Shaping a minibinder against a cyanobacterial SnoaL-like protein

An arginine sits on a helix of this target, a SnoaL-like domain-containing protein from Cyanobacteriota, with leucines and phenylalanines for neighbours. Its long side chain offers both a hydrocarbon stem and a charged tip. The structures and binding effects described here are all computed, and none has been measured.

The target sequence is: MQSIDNYLSAWNATTSNERYSFLINCLATDVIYLDPHIPNPVQGIEEMQALIERFRTLFDHILEPEGDVDMHHNVFRLQWRLQRSNGEILSHGLMIGDLSATGMIERIIHFVDSAP

The starting design, a 93-residue minibinder, is: DEEDEEFLEYFKIELFYFLFMQVKSNMSEEEIIEFLEKSKEEVENEIRKKGLEIVIAFARGEDLKDVNVNLTEEQKEKAKKILEEVKYKFLKR

Folding the sequences together gives this model.
Amino acid sequence: MQSIDNYLSAWNATTSNERYSFLINCLATDVIYLDPHIPNPVQGIEEMQALIERFRTLFDHILEPEGDVDMHHNVFRLQWRLQRSNGEILSHGLMIGDLSATGMIERIIHFVDSAP
Amino acid sequence: DEEDEEFLEYFKIELFYFLFMQVKSNMSEEEIIEFLEKSKEEVENEIRKKGLEIVIAFARGEDLKDVNVNLTEEQKEKAKKILEEVKYKFLKR
Repeated sequence: MQSIDNYLSAWNATTSNERYSFLINCLATDVIYLDPHIPNPVQGIEEMQALIERFRTLFDHILEPEGDVDMHHNVFRLQWRLQRSNGEILSHGLMIGDLSATGMIERIIHFVDSAP
Repeated sequence: DEEDEEFLEYFKIELFYFLFMQVKSNMSEEEIIEFLEKSKEEVENEIRKKGLEIVIAFARGEDLKDVNVNLTEEQKEKAKKILEEVKYKFLKR
């Protein structure tokens, strides 16, 4: 799934330009991002860029899939983990997303699990 | 030590969410602080609570050295370095 791969690459990008490029190739312009620790929805590509950039400043963990993408009716789910190269895990979780007719992510929802 | 690393992890998580809430144009500093204070009231973990107290003080513009909570000097020093980087990158550009 190309958009999901680009989304993961955006989280893992090390430069702002690279991240933005991945985001514009996977997110609808009016994308909505939901997270249990953020009281208001994140809206749009610029806010997503700001969210991820702040995360990358504080953490060097890589967002990796835990298993396969499961999809039907343009809705996908994917379990994930945030992990350092040394194997240390920050968290596990689940993402759920809605895809547009053109395959762009219109809404993405993260559920963050407790530490293992 | 291990407790200091656990403190840093919790502190960074809380700091991340604070920084992002500041990006949202529809939340005032007062609303963000109120949200963080409510979060602190719900937290049982004393190490996480310490991290939240530092983030709240930072949100109010208070100096970390004036935060009178149960933090070791090592915890304060590490938090100070992180806060200075964050301030430079996101709050003083």

The binder lays its first helix against the target helix carrying that arginine, Arg54, and the loop around target Pro39. Each step makes one edit to the binder and compares the result with the working design, the best so far.

We begin with Phe20→Gln, on the first helix, where the ring rests against target Ile38, Val42, Glu47 and Leu51. Predicted binding is about the same, so phenylalanine stays. Glutamine keeps Ile38 and Leu51, reaches Pro39 and hydrogen-bonds to Arg54, which may offset the lost ring.

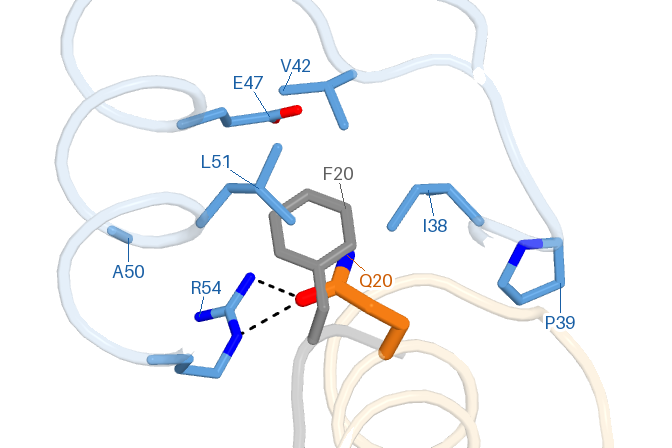
Phe20→Gln near target Ile38, Leu51 and Arg54, with the old side chain gray, the new one orange and target residues blue. Each close-up shows one of several predicted models, with close polar atoms joined by dashes; some don't hold up in repeat predictions, and the text doesn't count them.

Next door, Leu19→His replaces a leucine lying against target Arg54. The result is a far poorer predicted binder, with no reliable placement on the target. A stiff, polar ring probably suits the arginine's stem less well than leucine does.

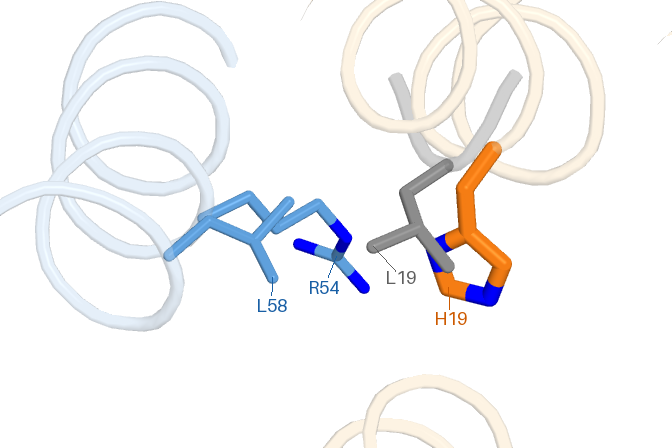
Leu19→His beside target Arg54 and Leu58.

Ile13→Met changes a first-helix residue that touches target Phe59. This makes a better predicted binder, which becomes the working design. Methionine touches the same residue, so the contacts alone do not explain the gain, though its flexible, unbranched chain may settle more easily against the ring.

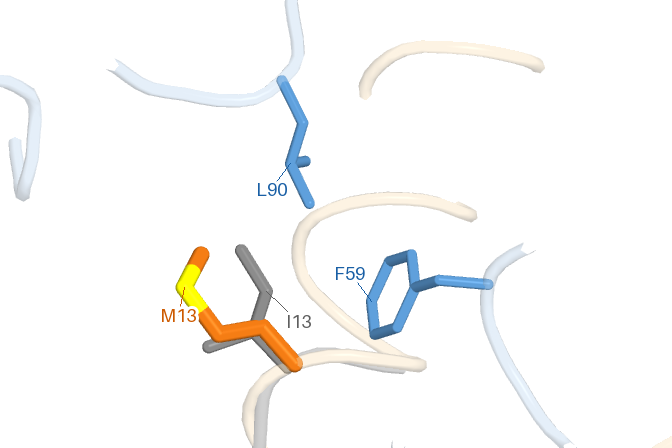
Ile13→Met with target Phe59 and Leu90.

Just past the first helix comes Lys24→Gly. The lysine touches target Asn40, hydrogen-bonds to the Pro41 backbone and forms a salt bridge with Glu47. The variant is a far poorer predicted binder. It adopts a different pose, with glycine only grazing target Ile38, Leu51 and Arg54, suggesting that the lysine's polar links hold this end in position.

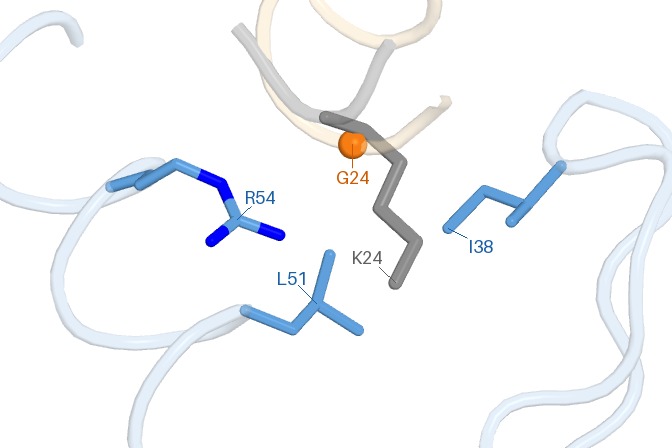
Lys24→Gly near target Ile38, Leu51 and Arg54, with the old binder laid onto the new pose.

Back on the helix, Leu15→Ser swaps out a leucine that meets target Leu58. Again we get a much poorer predicted binder. Serine makes no lasting contact, the pose shifts, and binder Tyr17 loses its hydrogen bond to target His37. The leucine pairing seems to steady the whole helix against the target.

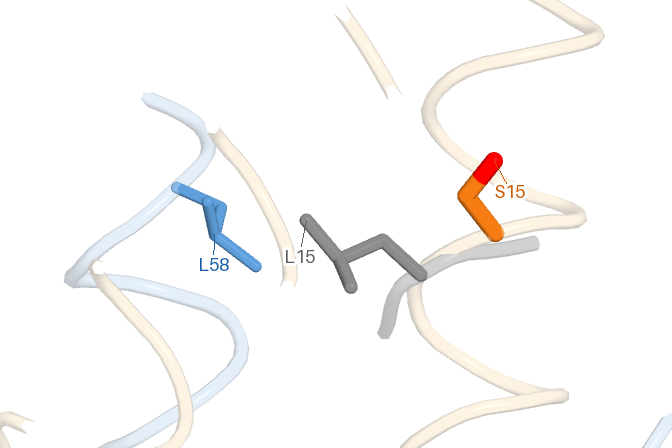
Leu15→Ser opposite target Leu58.

Phe16→His alters the middle of the binding face, where the ring nestles against target Leu51, Arg54 and Phe55. This is a far poorer predicted binder, and no convincing complex emerges. Burying histidine's ring nitrogens in this largely oily patch is probably costly.

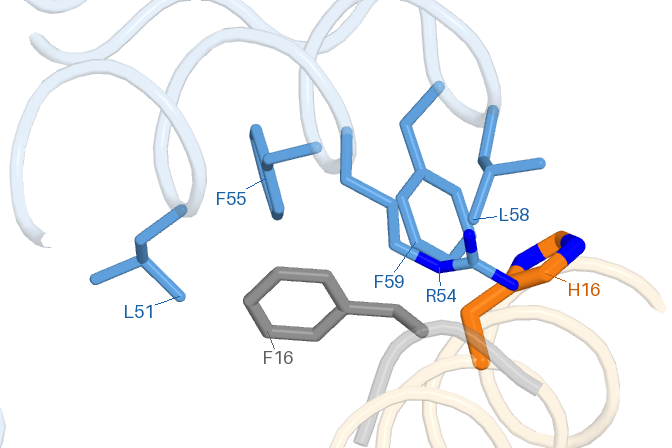
Phe16→His among target Leu51, Arg54 and Phe55.

Phe20→His makes the same swap one turn along, where the ring covers target Ile38, Val42, Glu47, Ala50 and Leu51. It too yields a far poorer predicted binder. Histidine keeps Ile38 and Leu51 and hydrogen-bonds to Arg54, much as glutamine did, so contacts do not account for the difference. Perhaps flexible glutamine can place its polar atoms more comfortably than a rigid ring can.

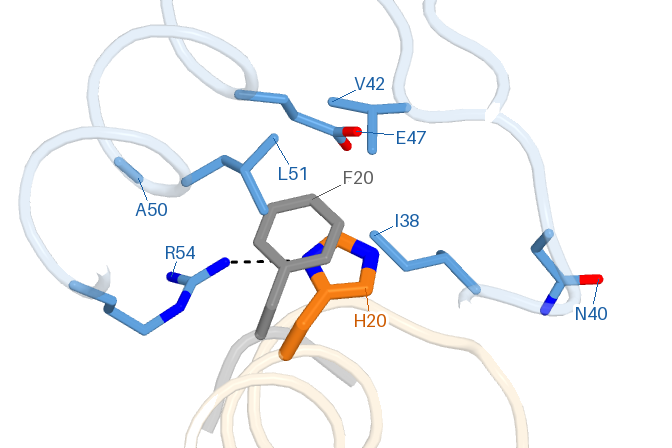
Phe20→His with target Ile38, Leu51 and Arg54.

Lys12→Thr shortens a first-helix side chain that lies along target Leu58 and Phe59 and hydrogen-bonds to the Leu58 backbone, close to the like charge of Arg84. The design becomes a much poorer predicted binder. Threonine still touches Leu58 and Phe59, but the hydrogen bond is gone. That bond and lysine's reach apparently outweigh any repulsion from Arg84.

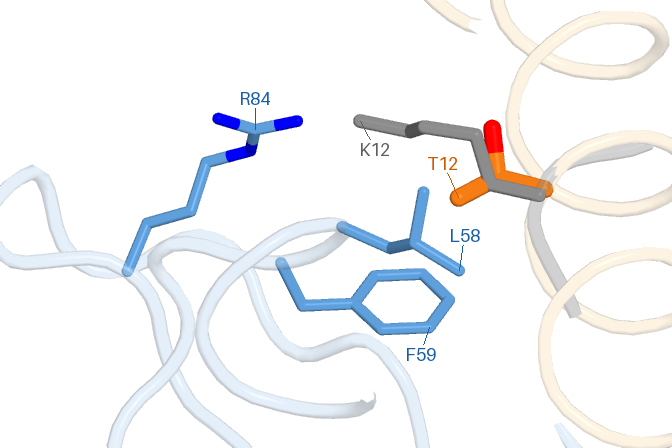
Lys12→Thr beside target Leu58, Phe59 and Arg84.

Phe16→Ser removes the ring that contacts target Leu51, Arg54 and Phe55. Predicted binding hardly changes, and the working design keeps phenylalanine. Serine only brushes Arg54, Phe55 and Leu58, so the contacts leave this tolerance unexplained. Leaving space here may cost less than burying a polar ring.

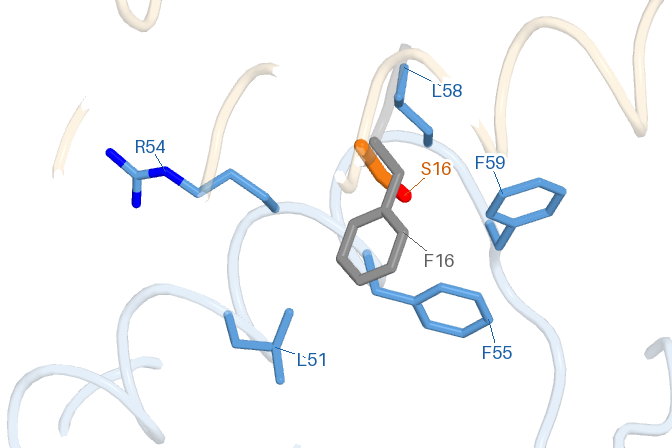
Phe16→Ser near target Arg54, Phe55 and Leu58.

Glu9→Asp trims an acid early in the first helix, which touches target Leu90 and sits near the negative Glu88. The outcome is a better predicted binder, and the edit joins Met13 in the working design. Aspartate has the same neighbours, so the reason is unclear. A shorter side chain might ease the repulsion from Glu88.

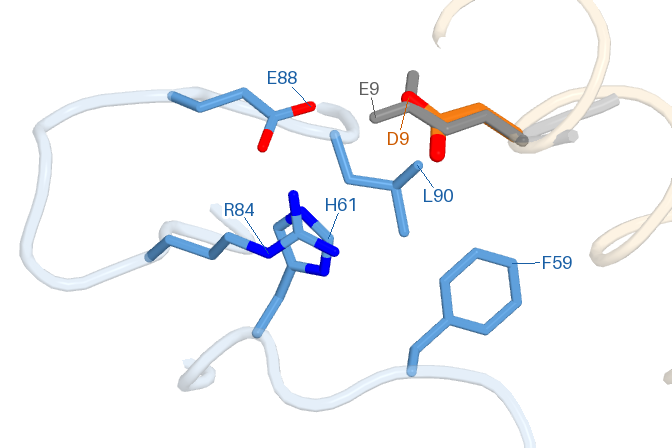
Glu9→Asp with target Arg84, Glu88 and Leu90.

On the fourth helix, Phe90→Asn replaces a ring resting on target Glu53, Arg54 and Thr57. The variant is about level in predicted binding and is not adopted. Asparagine has no persistent contact, and binder Lys89 loses a hydrogen bond to Thr57, suggesting that this edge of the interface contributes little.

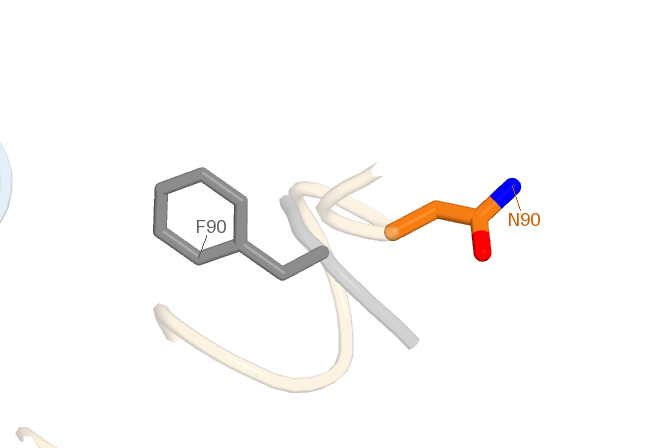
Phe90→Asn, with the old binder laid onto the new pose and no target residue close enough to draw.

Phe20→Ile puts a branched hydrocarbon where the ring meets target Ile38, Val42, Glu47 and Leu51. It is neither a better nor a poorer predicted binder, so Phe20 remains. Isoleucine contacts Ile38, Leu51 and Arg54, while binder Lys24 settles against Pro41 and Val42. As with glutamine, covering Ile38 and Leu51 appears possible without a ring.

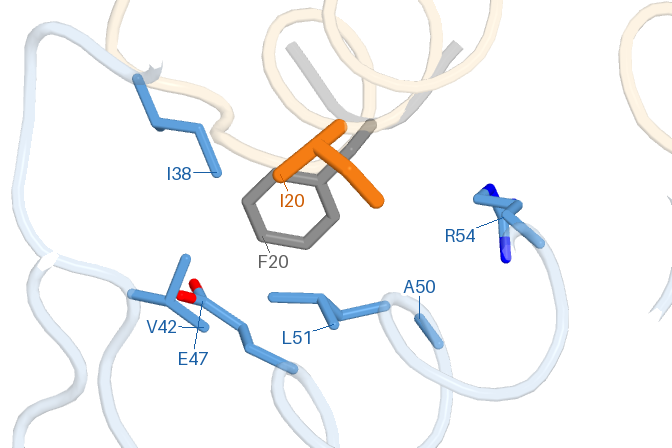
Phe20→Ile among target Ile38, Leu51 and Arg54.

Tyr17→Met edits a first-helix residue that hydrogen-bonds to target His37 and leans on His37 and Ile38. Predicted binding stays much the same, and tyrosine is retained. Methionine turns to Pro39, while binder Met13 picks up His37 and Phe16 picks up Ile38. These neighbours may make up for the missing tyrosine.

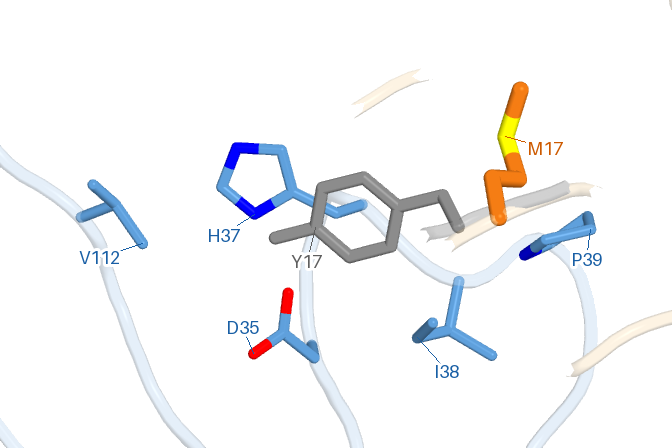
Tyr17→Met by target His37, Ile38 and Pro39.

Phe90→Tyr adds a hydroxyl to the ring lying on target Glu53, Arg54 and Thr57. The two designs are comparable predicted binders, and the edit is left behind. Tyrosine keeps Arg54 and Thr57 and hydrogen-bonds to the latter. At this apparently forgiving edge, the bond may simply replace one with water.

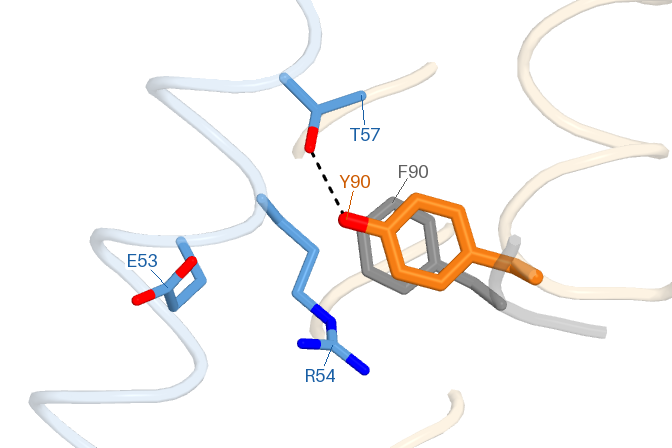
Phe90→Tyr with target Glu53, Arg54 and Thr57.

On the second helix, Phe35→Glu puts a charge in place of a ring touching target Pro39. This gives a poorer predicted binder. Glutamate finds no stable contact, binder Met21 also leaves Pro39, and Tyr17 moves onto the proline while losing its His37 hydrogen bond. Proline's nonpolar ring likely prefers an oily partner.

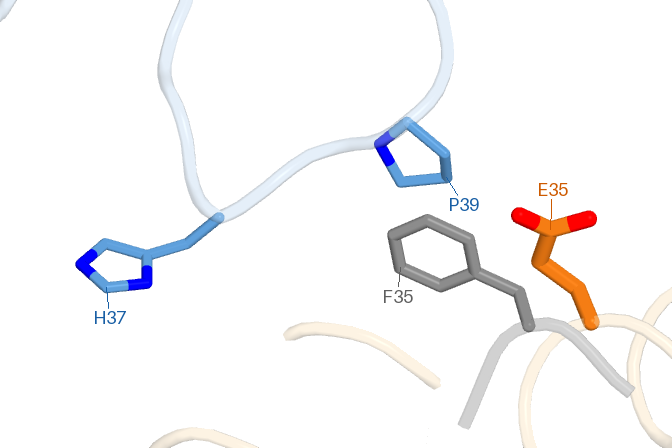
Phe35→Glu near target His37 and Pro39.

Tyr17→Arg returns to the tyrosine that touches target His37 and Ile38 and hydrogen-bonds to the histidine. It produces a better predicted binder and is carried forward. Arginine lies against His37 and bonds to its backbone. Binder Met13 gains His37, Phe16 gains Ile38, and Lys89 touches Thr57. The Met13 and Phe16 contacts also appeared with methionine here, without benefit, so the backbone bond is a likelier explanation.

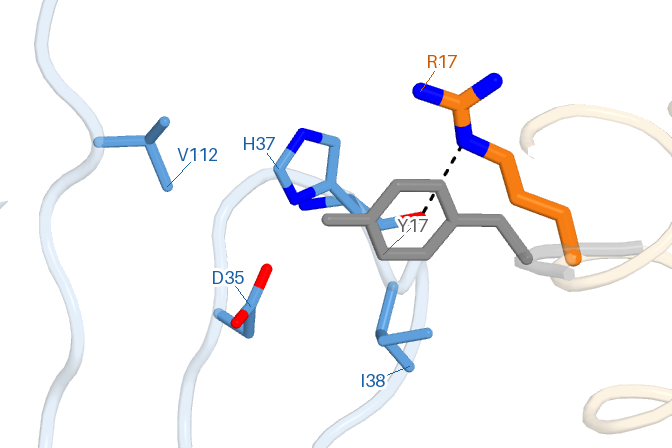
Tyr17→Arg with target Asp35, His37 and Ile38.

Phe16→Tyr extends the ring now enclosed by target Ile38, Leu51, Arg54 and Phe55. The variant is a far poorer predicted binder, with no trustworthy pose. The hydroxyl probably lacks room or a partner. Together with histidine and serine, this suggests that the patch tolerates a small side chain but not a bulky polar one.

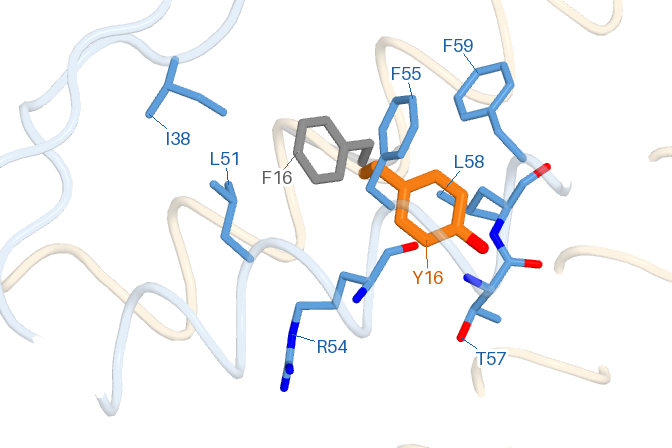
Phe16→Tyr near target Ile38, Leu51, Arg54 and Phe55, with the variant laid onto the earlier design's pose.

The best design overall combines Ile13→Met, Glu9→Asp and Tyr17→Arg. It is a far better predicted binder than the start, and its interface is modelled with confidence.

Its sequence is: DEEDEEFLDYFKMELFRFLFMQVKSNMSEEEIIEFLEKSKEEVENEIRKKGLEIVIAFARGEDLKDVNVNLTEEQKEKAKKILEEVKYKFLKR

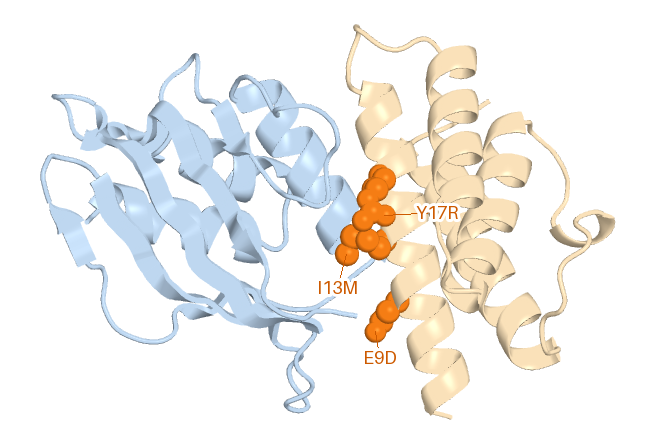
The whole final complex, with the target pale blue, the binder pale orange and the side chains that differ from the start as orange spheres.

For this target, the predictions favor a helix with a nonpolar face: binder Met13 on target Phe59, Leu15 on Leu58 and Leu19 along Arg54, supported by the second helix's Phe35 on Pro39. Around that face they favor long, positive side chains that reach the target's backbone, with Lys12 bonding to Leu58, Arg17 to His37, and Lys24 to Pro41 while also pairing with Glu47. At binder position 9, aspartate is preferred to glutamate.

Binder Phe16 and Phe20 fill the middle, although serine at 16 and glutamine or isoleucine at 20 are about as good in predicted binding, and position 90 accepts both replacements tried. What the predictions advise against is a polar ring at 16, 19 or 20, a short replacement for Lys12, Leu15 or Lys24, and an acid at 35 facing the target's proline.